The target is the LIM zinc-binding domain-containing protein from Schistocephalus solidus.

Target sequence: MQTSIAMPDVCAKCGKPFTSGSILSALDKKWHPNCFNCVNCGSSLASQPFHVKDDVPYCPPCWTEKFQPKCSKCGKPIAPDEQYMTYKEKAYHKECFICHRCQGCLAGKQFCIKEGNFYCPECV

Starting minibinder sequence: MSKEEAIEIFLKLFDEYRKKGKSIDRAIGKAYDDLIEGEYGPLMVYGNFKMYFELMMIAFKYVEENQ

In silico complex, binder last:
């Protein structure tokens, strides 16, 4: 059937119309406050900040836990509140962002890349 | 890159997503992901959630100033 159908003003989660005064607008949709929830844990996002990943809303704890980066040097997760380095689509613990020759920390310093390894300028 | 350079890149990405029709919340999410996961850097991330919130507040202020 090829007709233009106006969308009813309904909640994007439950499909029911709005009968109270509270309507949330997020992600280009409208929601009841109790229907706008973290995808991972179901907690309400109506009155708290949230992170959008691939157009999906997450509460802060779930986003941090679910999308915890892994260090490209040691392979272990980076803690949620830990400072870390990103470079060219990869993440590193600060203590793993080191010169391949002398093992000195390169975080916040000049460095060179040779054959996929990081070096301080005097070690390259 | 400096924090200022990271903010500049984030806002440029945010603007691009806004021009494509994304809502403010979706554009923030996409721009943040592109900044952190893209071919940028080296960038020091000072707390993944804390940095996200700071950039979110900067984006809202940017929208208010460029209305």
């Amino acid at each position: 059937m090829q007709t233009s159908i106006a969308m009813p003003d309904v909640c994007a989660k439950c499909g029911k119309p709005f009968t109270s005064g509270s309507i949330l607008s997020a992600l280009d949709k409208k929601w009841h406050p109790n229907c706008f929830n973290c995808v991972n844990c179901g907690s309400s996002l109506a009155s708290q900040p949230f992170h959008v990943k691939d157009d999906v809303p997450y509460c802060p704890p779930c986003w941090t836990e679910k999308f915890q980066p892994k260090c490209s040097k040691c392979g272990k997760p980076i803690a949620p509140d830990e400072q870390y380095m990103t470079y060219k689509e990869k993440a590193y613990h600060k203590e793993c962002f080191i010169c391949h020759r002398c093992q000195g920390c390169l975080a916040g310093k000049q460095f060179c890349i040779k054959e996929g390894n990081f070096y301080c300028p005097e070690c390259v | 890159m400096s924090k200022e350079e990271a903010i500049e890149i984030f806002l440029k990405l945010f603007d691009e997503y806004r021009k494509k029709g994304k809502s403010i919340d979706r554009a923030i999410g996409k721009a943040y992901d592109d900044l952190i996961e893209g071919e940028y850097g080296p960038l020091m991330v000072y707390g993944n959630f804390k940095m996200y919130f700071e950039l979110m507040m900067i984006a809202f202020k940017y929208v208010e100033e460029n209305q």

All structures and binding outcomes here are computed predictions, and none has been measured.

## Round 1: position 37

Problem: Should E to A at position 37 go into the template, our best binder so far?

Solution: Yes; it is predicted to boost binding and is carried forward. In the binder's second helix, E37 forms a salt bridge with target K53. A37 gives that up for a backbone hydrogen bond with target E89, and binder G38 gains one with target K88. The smaller side chain may let the two backbones settle together.

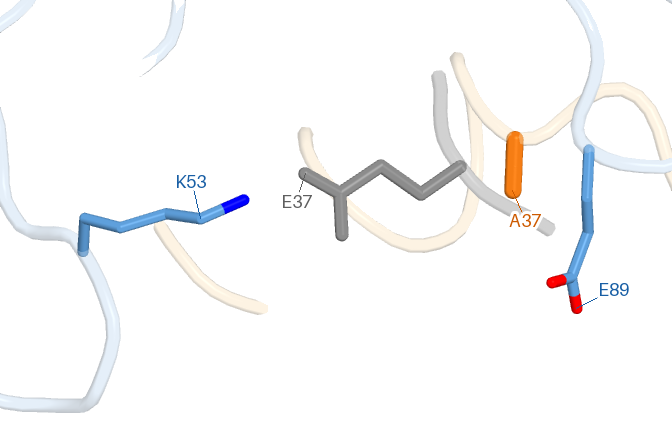
E to A at position 37, with the old side chain gray, the new one orange, and target K53 and E89 blue. These views use one predicted model apiece and draw its polar contacts as dashes; a bond that most other predictions lack is treated as absent in the text.

## Round 2: position 44

Problem: Is M to E at position 44 worth synthesizing if I want tighter predicted binding?

Solution: Probably not; computed binding looks unchanged, and the template stays. On the binder's strand, M44 rests against target M85, K94 and A107. Glutamate loses the A107 contact but adds a salt bridge to K94, so the charge pairing may offset the lost nonpolar packing.

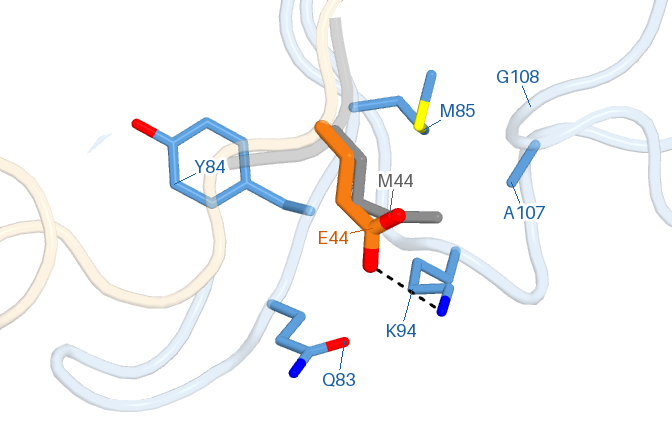
M to E at position 44, with target residues including M85, K94 and A107.

## Round 3: position 46

Problem: How does Y to F at position 46 compare with the template in predicted affinity?

Solution: It falls short in the prediction, and the template stays. Either ring at this strand position lies against target Q83, and binder R26 even gains a salt bridge with target D55. The contacts do not explain why removing the hydroxyl hurts.

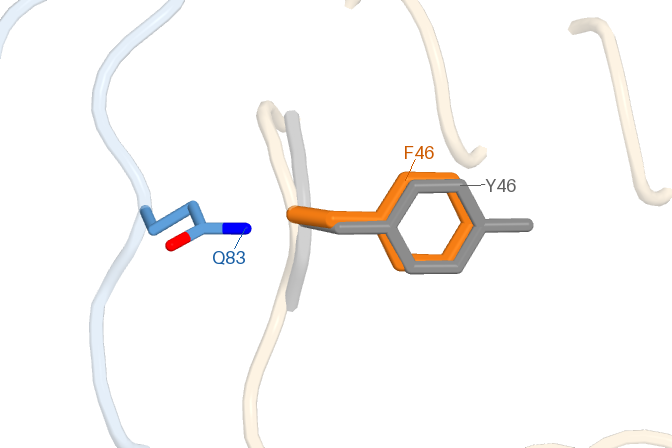
Y to F at position 46, beside target Q83.

## Round 4: position 45

Problem: How's predicted binding affected by V to F at position 45?

Solution: Very negatively, so valine stays. Binder V45 joins the strand to target Y84 through backbone hydrogen bonding and also nestles against that residue. With phenylalanine, no reliable placement emerges. The ring is probably too bulky for a site that suits compact, strand-favoring valine.

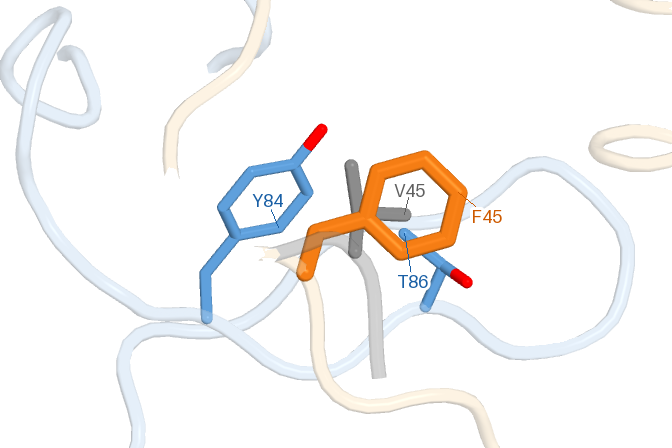
V to F at position 45, with target Y84 and T86.

## Round 5: positions 36 and 45

Problem: Should I to V at position 36 and V to A at position 45 go into the template together?

Solution: No; the pair is predicted to undermine binding. Binder residue 36, in the second helix, keeps its backbone hydrogen bond to target T86, and residue 45 keeps its contacts with target Y84. The salt bridge to target D55 passes from binder K22 to R26. Trimming both side chains may loosen the packing, but neither can be blamed alone.

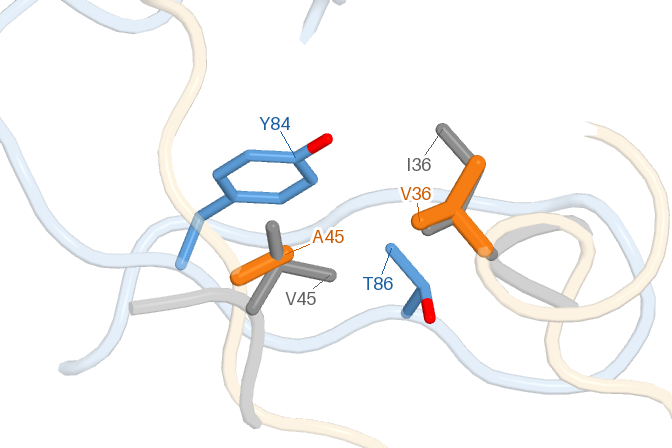
I to V at position 36 and V to A at position 45, with target Y84 and T86.

## Round 6: position 48

Problem: Is N to R at position 48 worth making for tighter predicted binding?

Solution: Yes, likely worth it; modelled binding improves, and this becomes the template. In the binder's third helix, N48 touches target W63 and Y84 and hydrogen bonds to Y84. Arginine loses that bond but keeps the packing and a backbone bond with target P80. It also reaches target P69 and hydrogen bonds to the backbone of T64 and F67. Its length and donor-rich tip plausibly suit carbonyls beyond asparagine's reach.

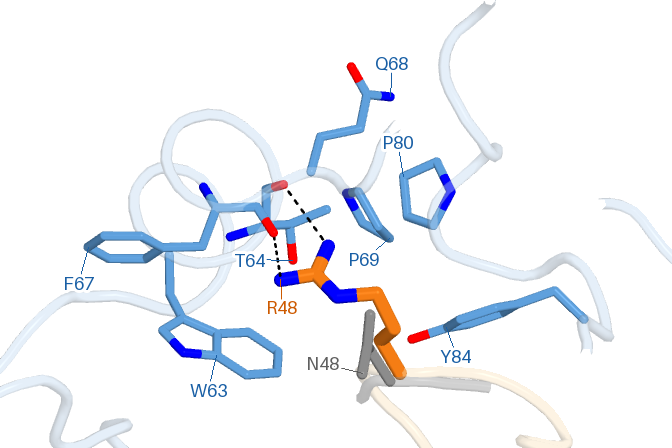
N to R at position 48, with target residues including W63, T64, F67, P69 and Y84.

## Round 7: position 37

Problem: Could you tell me how A to H at position 37 compares with the template in predicted affinity?

Solution: It is computed to bind less well, so alanine stays. Histidine only brushes target K53 and E89, losing alanine's backbone bond with E89. Neighboring backbone bonds rearrange, and binder I36 loses its bond to target T86. Since glutamate also trails alanine, this helix end seems to prefer a small residue.

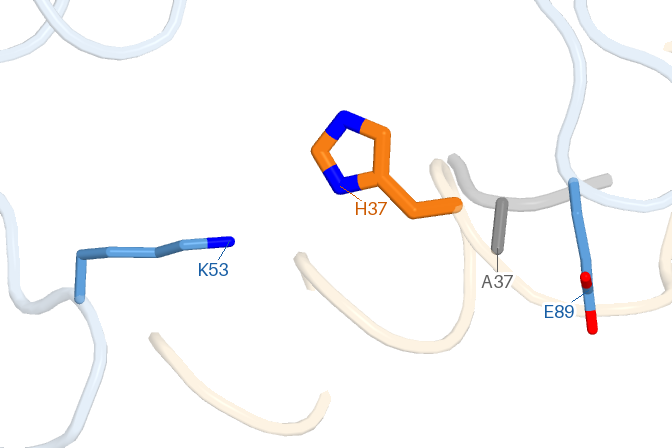
A to H at position 37, with target K53 and E89.

## Round 8: position 22

Problem: How's modelled binding affected by K to A at position 22?

Solution: Negatively, and the template keeps lysine. From a binder loop, K22 forms a salt bridge with target D55, whereas alanine merely grazes target D28. Binder R26 takes up a bridge to D55 but loses its bond to that residue's backbone, and binder D25 stops packing against target L27. Lysine may help organize this whole patch.

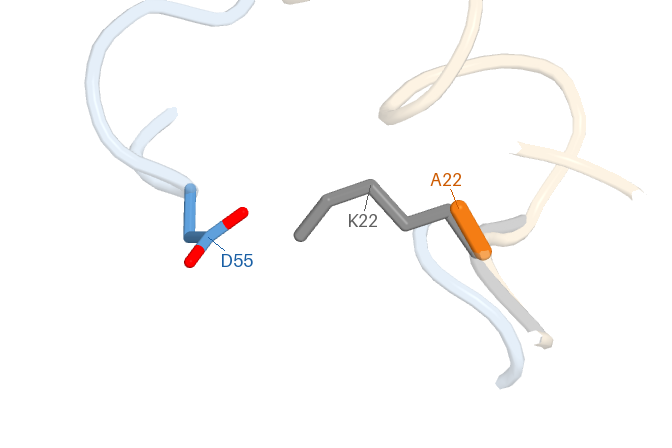
K to A at position 22, with target D55.

## Round 9: position 33

Problem: Should D to W at position 33 be carried forward?

Solution: No; it is expected to weaken binding. D33, in the binder's second helix, lies against target K53 and pairs with its charge. Tryptophan still touches K53 and reaches target W63 and F67, but cannot form the salt bridge. The added aromatic contact apparently fails to repay that loss.

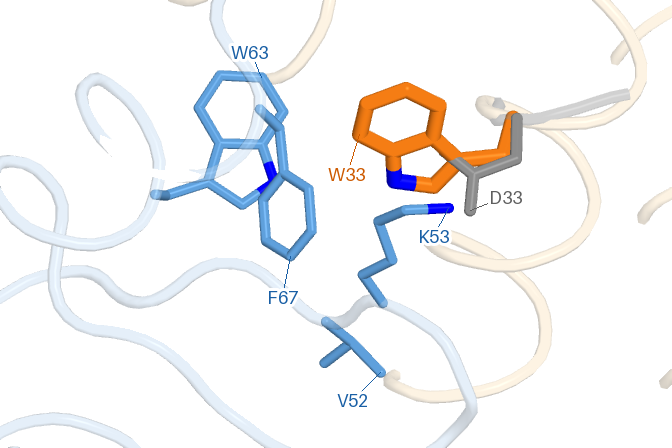
D to W at position 33, with target V52, K53, W63 and F67.

## Round 10: positions 21 and 47

Problem: Is G to N at position 21, with G to H at position 47, worth synthesizing for tighter predicted binding?

Solution: No, the model has it binding worse, and both loop glycines stay. Binder residue 21 goes from no steady contact to a glancing one with target D28. Binder G47 skims target P80, D81 and E82, while H47 leans on D81. Either loop may need glycine's backbone freedom, but the two changes cannot be separated.

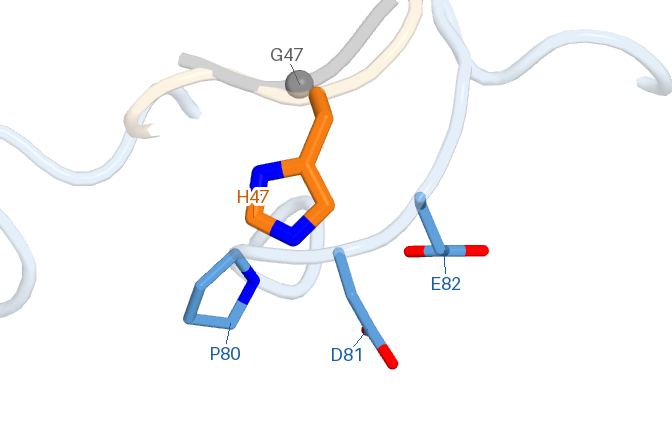
G to H at position 47, with target P80, D81 and E82.

## Round 11: position 43

Problem: I would like to know how L to R at position 43 compares with the template in predicted affinity.

Solution: It falls far short in the prediction and is dropped. Both residues hydrogen bond through the strand backbone to target T86, though neighboring binder M44 loses contact with target Y84. That hardly explains so large a fall. Perhaps leucine supports the strand in a nonpolar setting where a charge is costly.

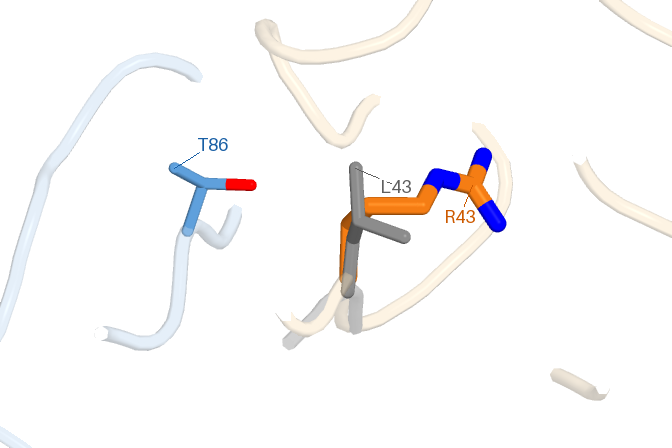
L to R at position 43, beside target T86.

## Round 12: position 52

Problem: How's computed binding affected by Y to F at position 52?

Solution: It isn't, really, so tyrosine stays. In the binder's third helix, Y52 sits against target H51 and W63 and hydrogen bonds to the backbone of target V52. Phenylalanine loses that bond and contacts target F50 and H51, while binder D33 gains a hydrogen bond to H51. These and other shifts may balance out.

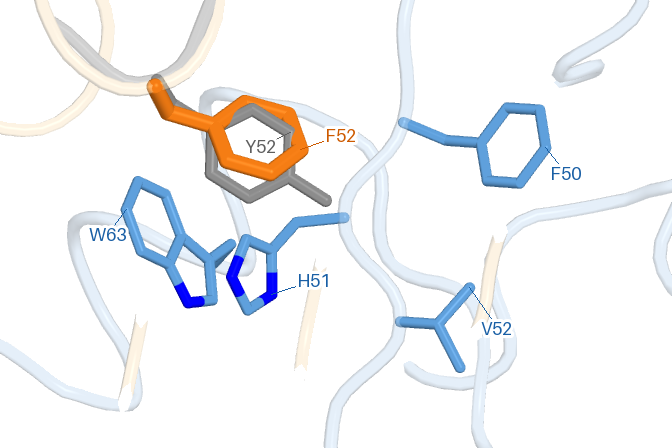
Y to F at position 52, with target F50, H51, V52 and W63.

## Round 13: position 39

Problem: Should E to W at position 39 go into the template?

Solution: Optional; predicted binding seems unaffected, and the template keeps glutamate. Binder loop residue E39 sits near the like charge of target E89. Tryptophan removes that repulsion, hydrogen bonds to E89 and also rests on target K88. The contacts look more favorable, so they do not explain the even result.

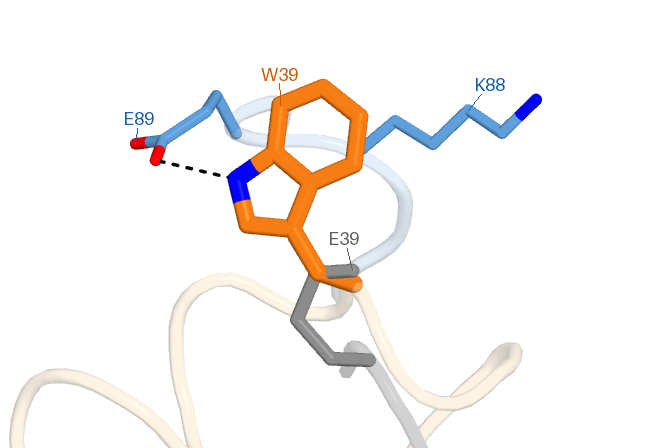
E to W at position 39, with target K88 and E89.

## Round 14: position 43

Problem: Is L to Q at position 43 worth making if my goal is tighter predicted binding?

Solution: No, it is expected to bind worse, and leucine stays. The backbone bond with target T86 survives, but binder M44 again parts from target Y84. Glutamine is neutral, which suggests that losing leucine's nonpolar side chain is costly even without adding a charge.

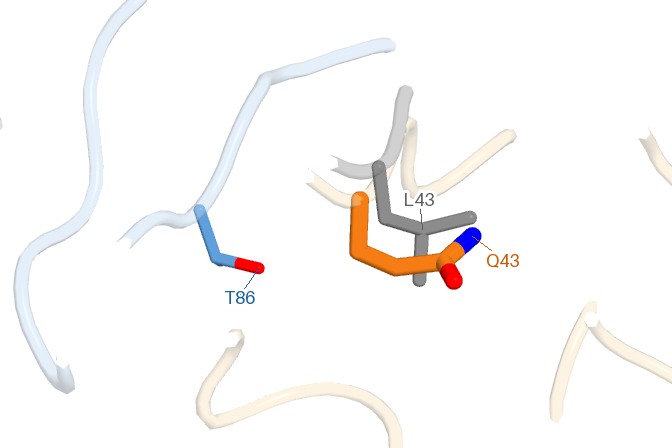
L to Q at position 43, beside target T86.

## Round 15: position 43

Problem: How does L to K at position 43 compare with the template in modelled affinity?

Solution: Its predicted affinity is far lower, so the template stands. The backbone bond with target T86 persists, while binder M44 loses target Y84 and binder G38 loses its backbone bond with target K88. Alongside arginine and glutamine, this suggests that polarity hurts here and positive charge hurts more.

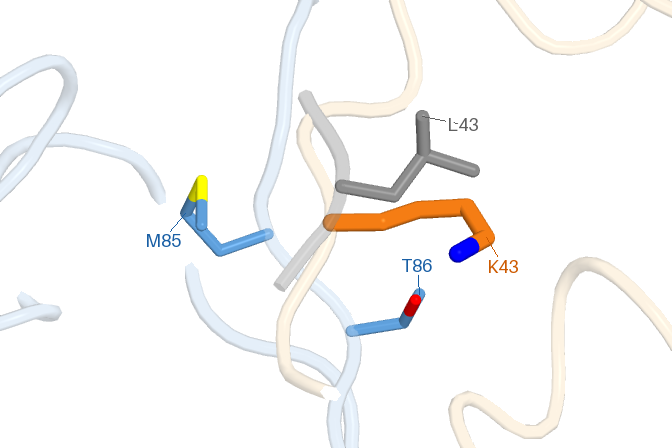
L to K at position 43, with target M85 and T86.

## Round 16: positions 46 and 49

Problem: How's predicted binding affected by Y to F at position 46 together with F to R at position 49?

Solution: Positively, and both changes enter the template. Binder F46 settles against target Q83, which Y46 only grazes in the outgoing template. In the binder's third helix, F49 contacts target H51 and P60, whereas R49 lies along target T64 and P80 and forms a salt bridge with D81. That charge pairing may help, and F46 alone fares worse in round 3. However, that round uses an earlier template and R49 is not tried alone, so the credit belongs to the pair.

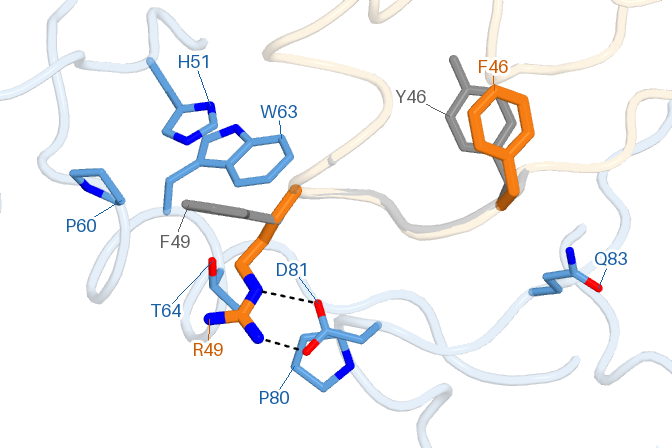
Y to F at position 46 and F to R at position 49, with target residues including H51, P60, T64, P80, D81 and Q83.

## Round 17: position 36

Problem: Should I to Y at position 36 be carried forward?

Solution: No; it is predicted to undermine binding severely. Binder I36 makes a backbone hydrogen bond to target T86, while tyrosine presses against T86 without it. Contacts also shift farther away, where binder K22 loses its salt bridge with target D55 and R26 gains bridges to D28 and D55. The large ring may push the second helix out of position.

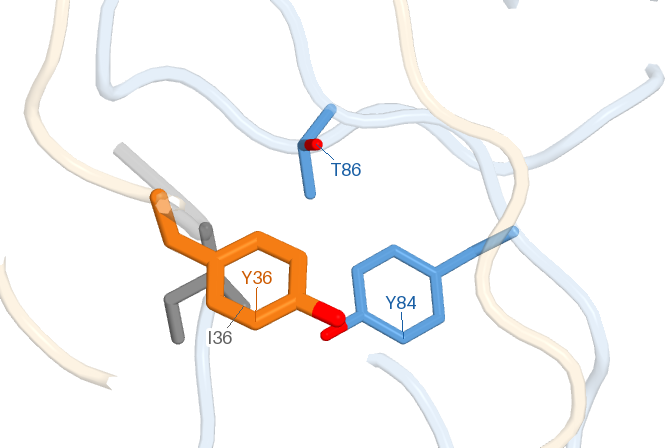
I to Y at position 36, with target Y84 and T86.

## What the target wants

The best design comes from round 16 and is predicted to bind far better than the start. It carries E to A at position 37, Y to F at position 46, N to R at position 48 and F to R at position 49.

Final sequence: MSKEEAIEIFLKLFDEYRKKGKSIDRAIGKAYDDLIAGEYGPLMVFGRRKMYFELMMIAFKYVEENQ

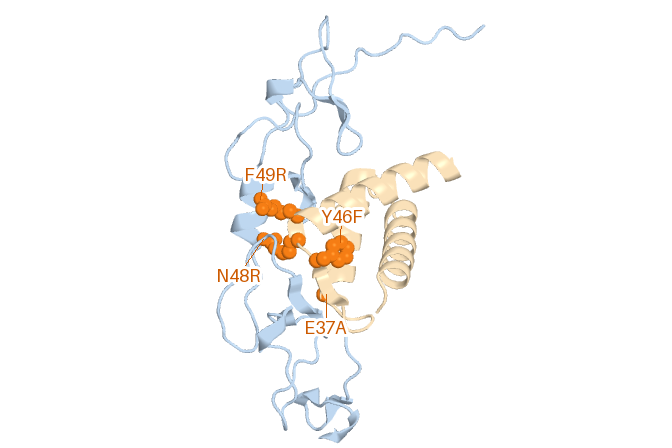
The final complex, with the target pale blue, the binder pale orange, and side chains that differ from the start as orange spheres.

The predictions favor a binder strand that pairs its backbone with target Y84 and T86, with nonpolar leucine at 43 and compact valine at 45. Just before it, they favor isoleucine at 36 and a small residue at 37, where the binder's backbone meets target T86 and the K88 and E89 loop.

In the third helix, they favor arginine at 48, reaching the target backbone at T64 and F67, and arginine at 49 facing target D81, in combination with binder F46. They also favor keeping the salt bridges from binder K22 to target D55 and from binder D33 to target K53. Binder positions 39, 44 and 52 each tolerate the one substitution tried.

The predictions argue most strongly against aromatic bulk at binder positions 36 and 45 and positive charge at 43. They also disfavor glutamine at 43, shrinking 36 and 45 together, and the paired replacement of the glycines at 21 and 47.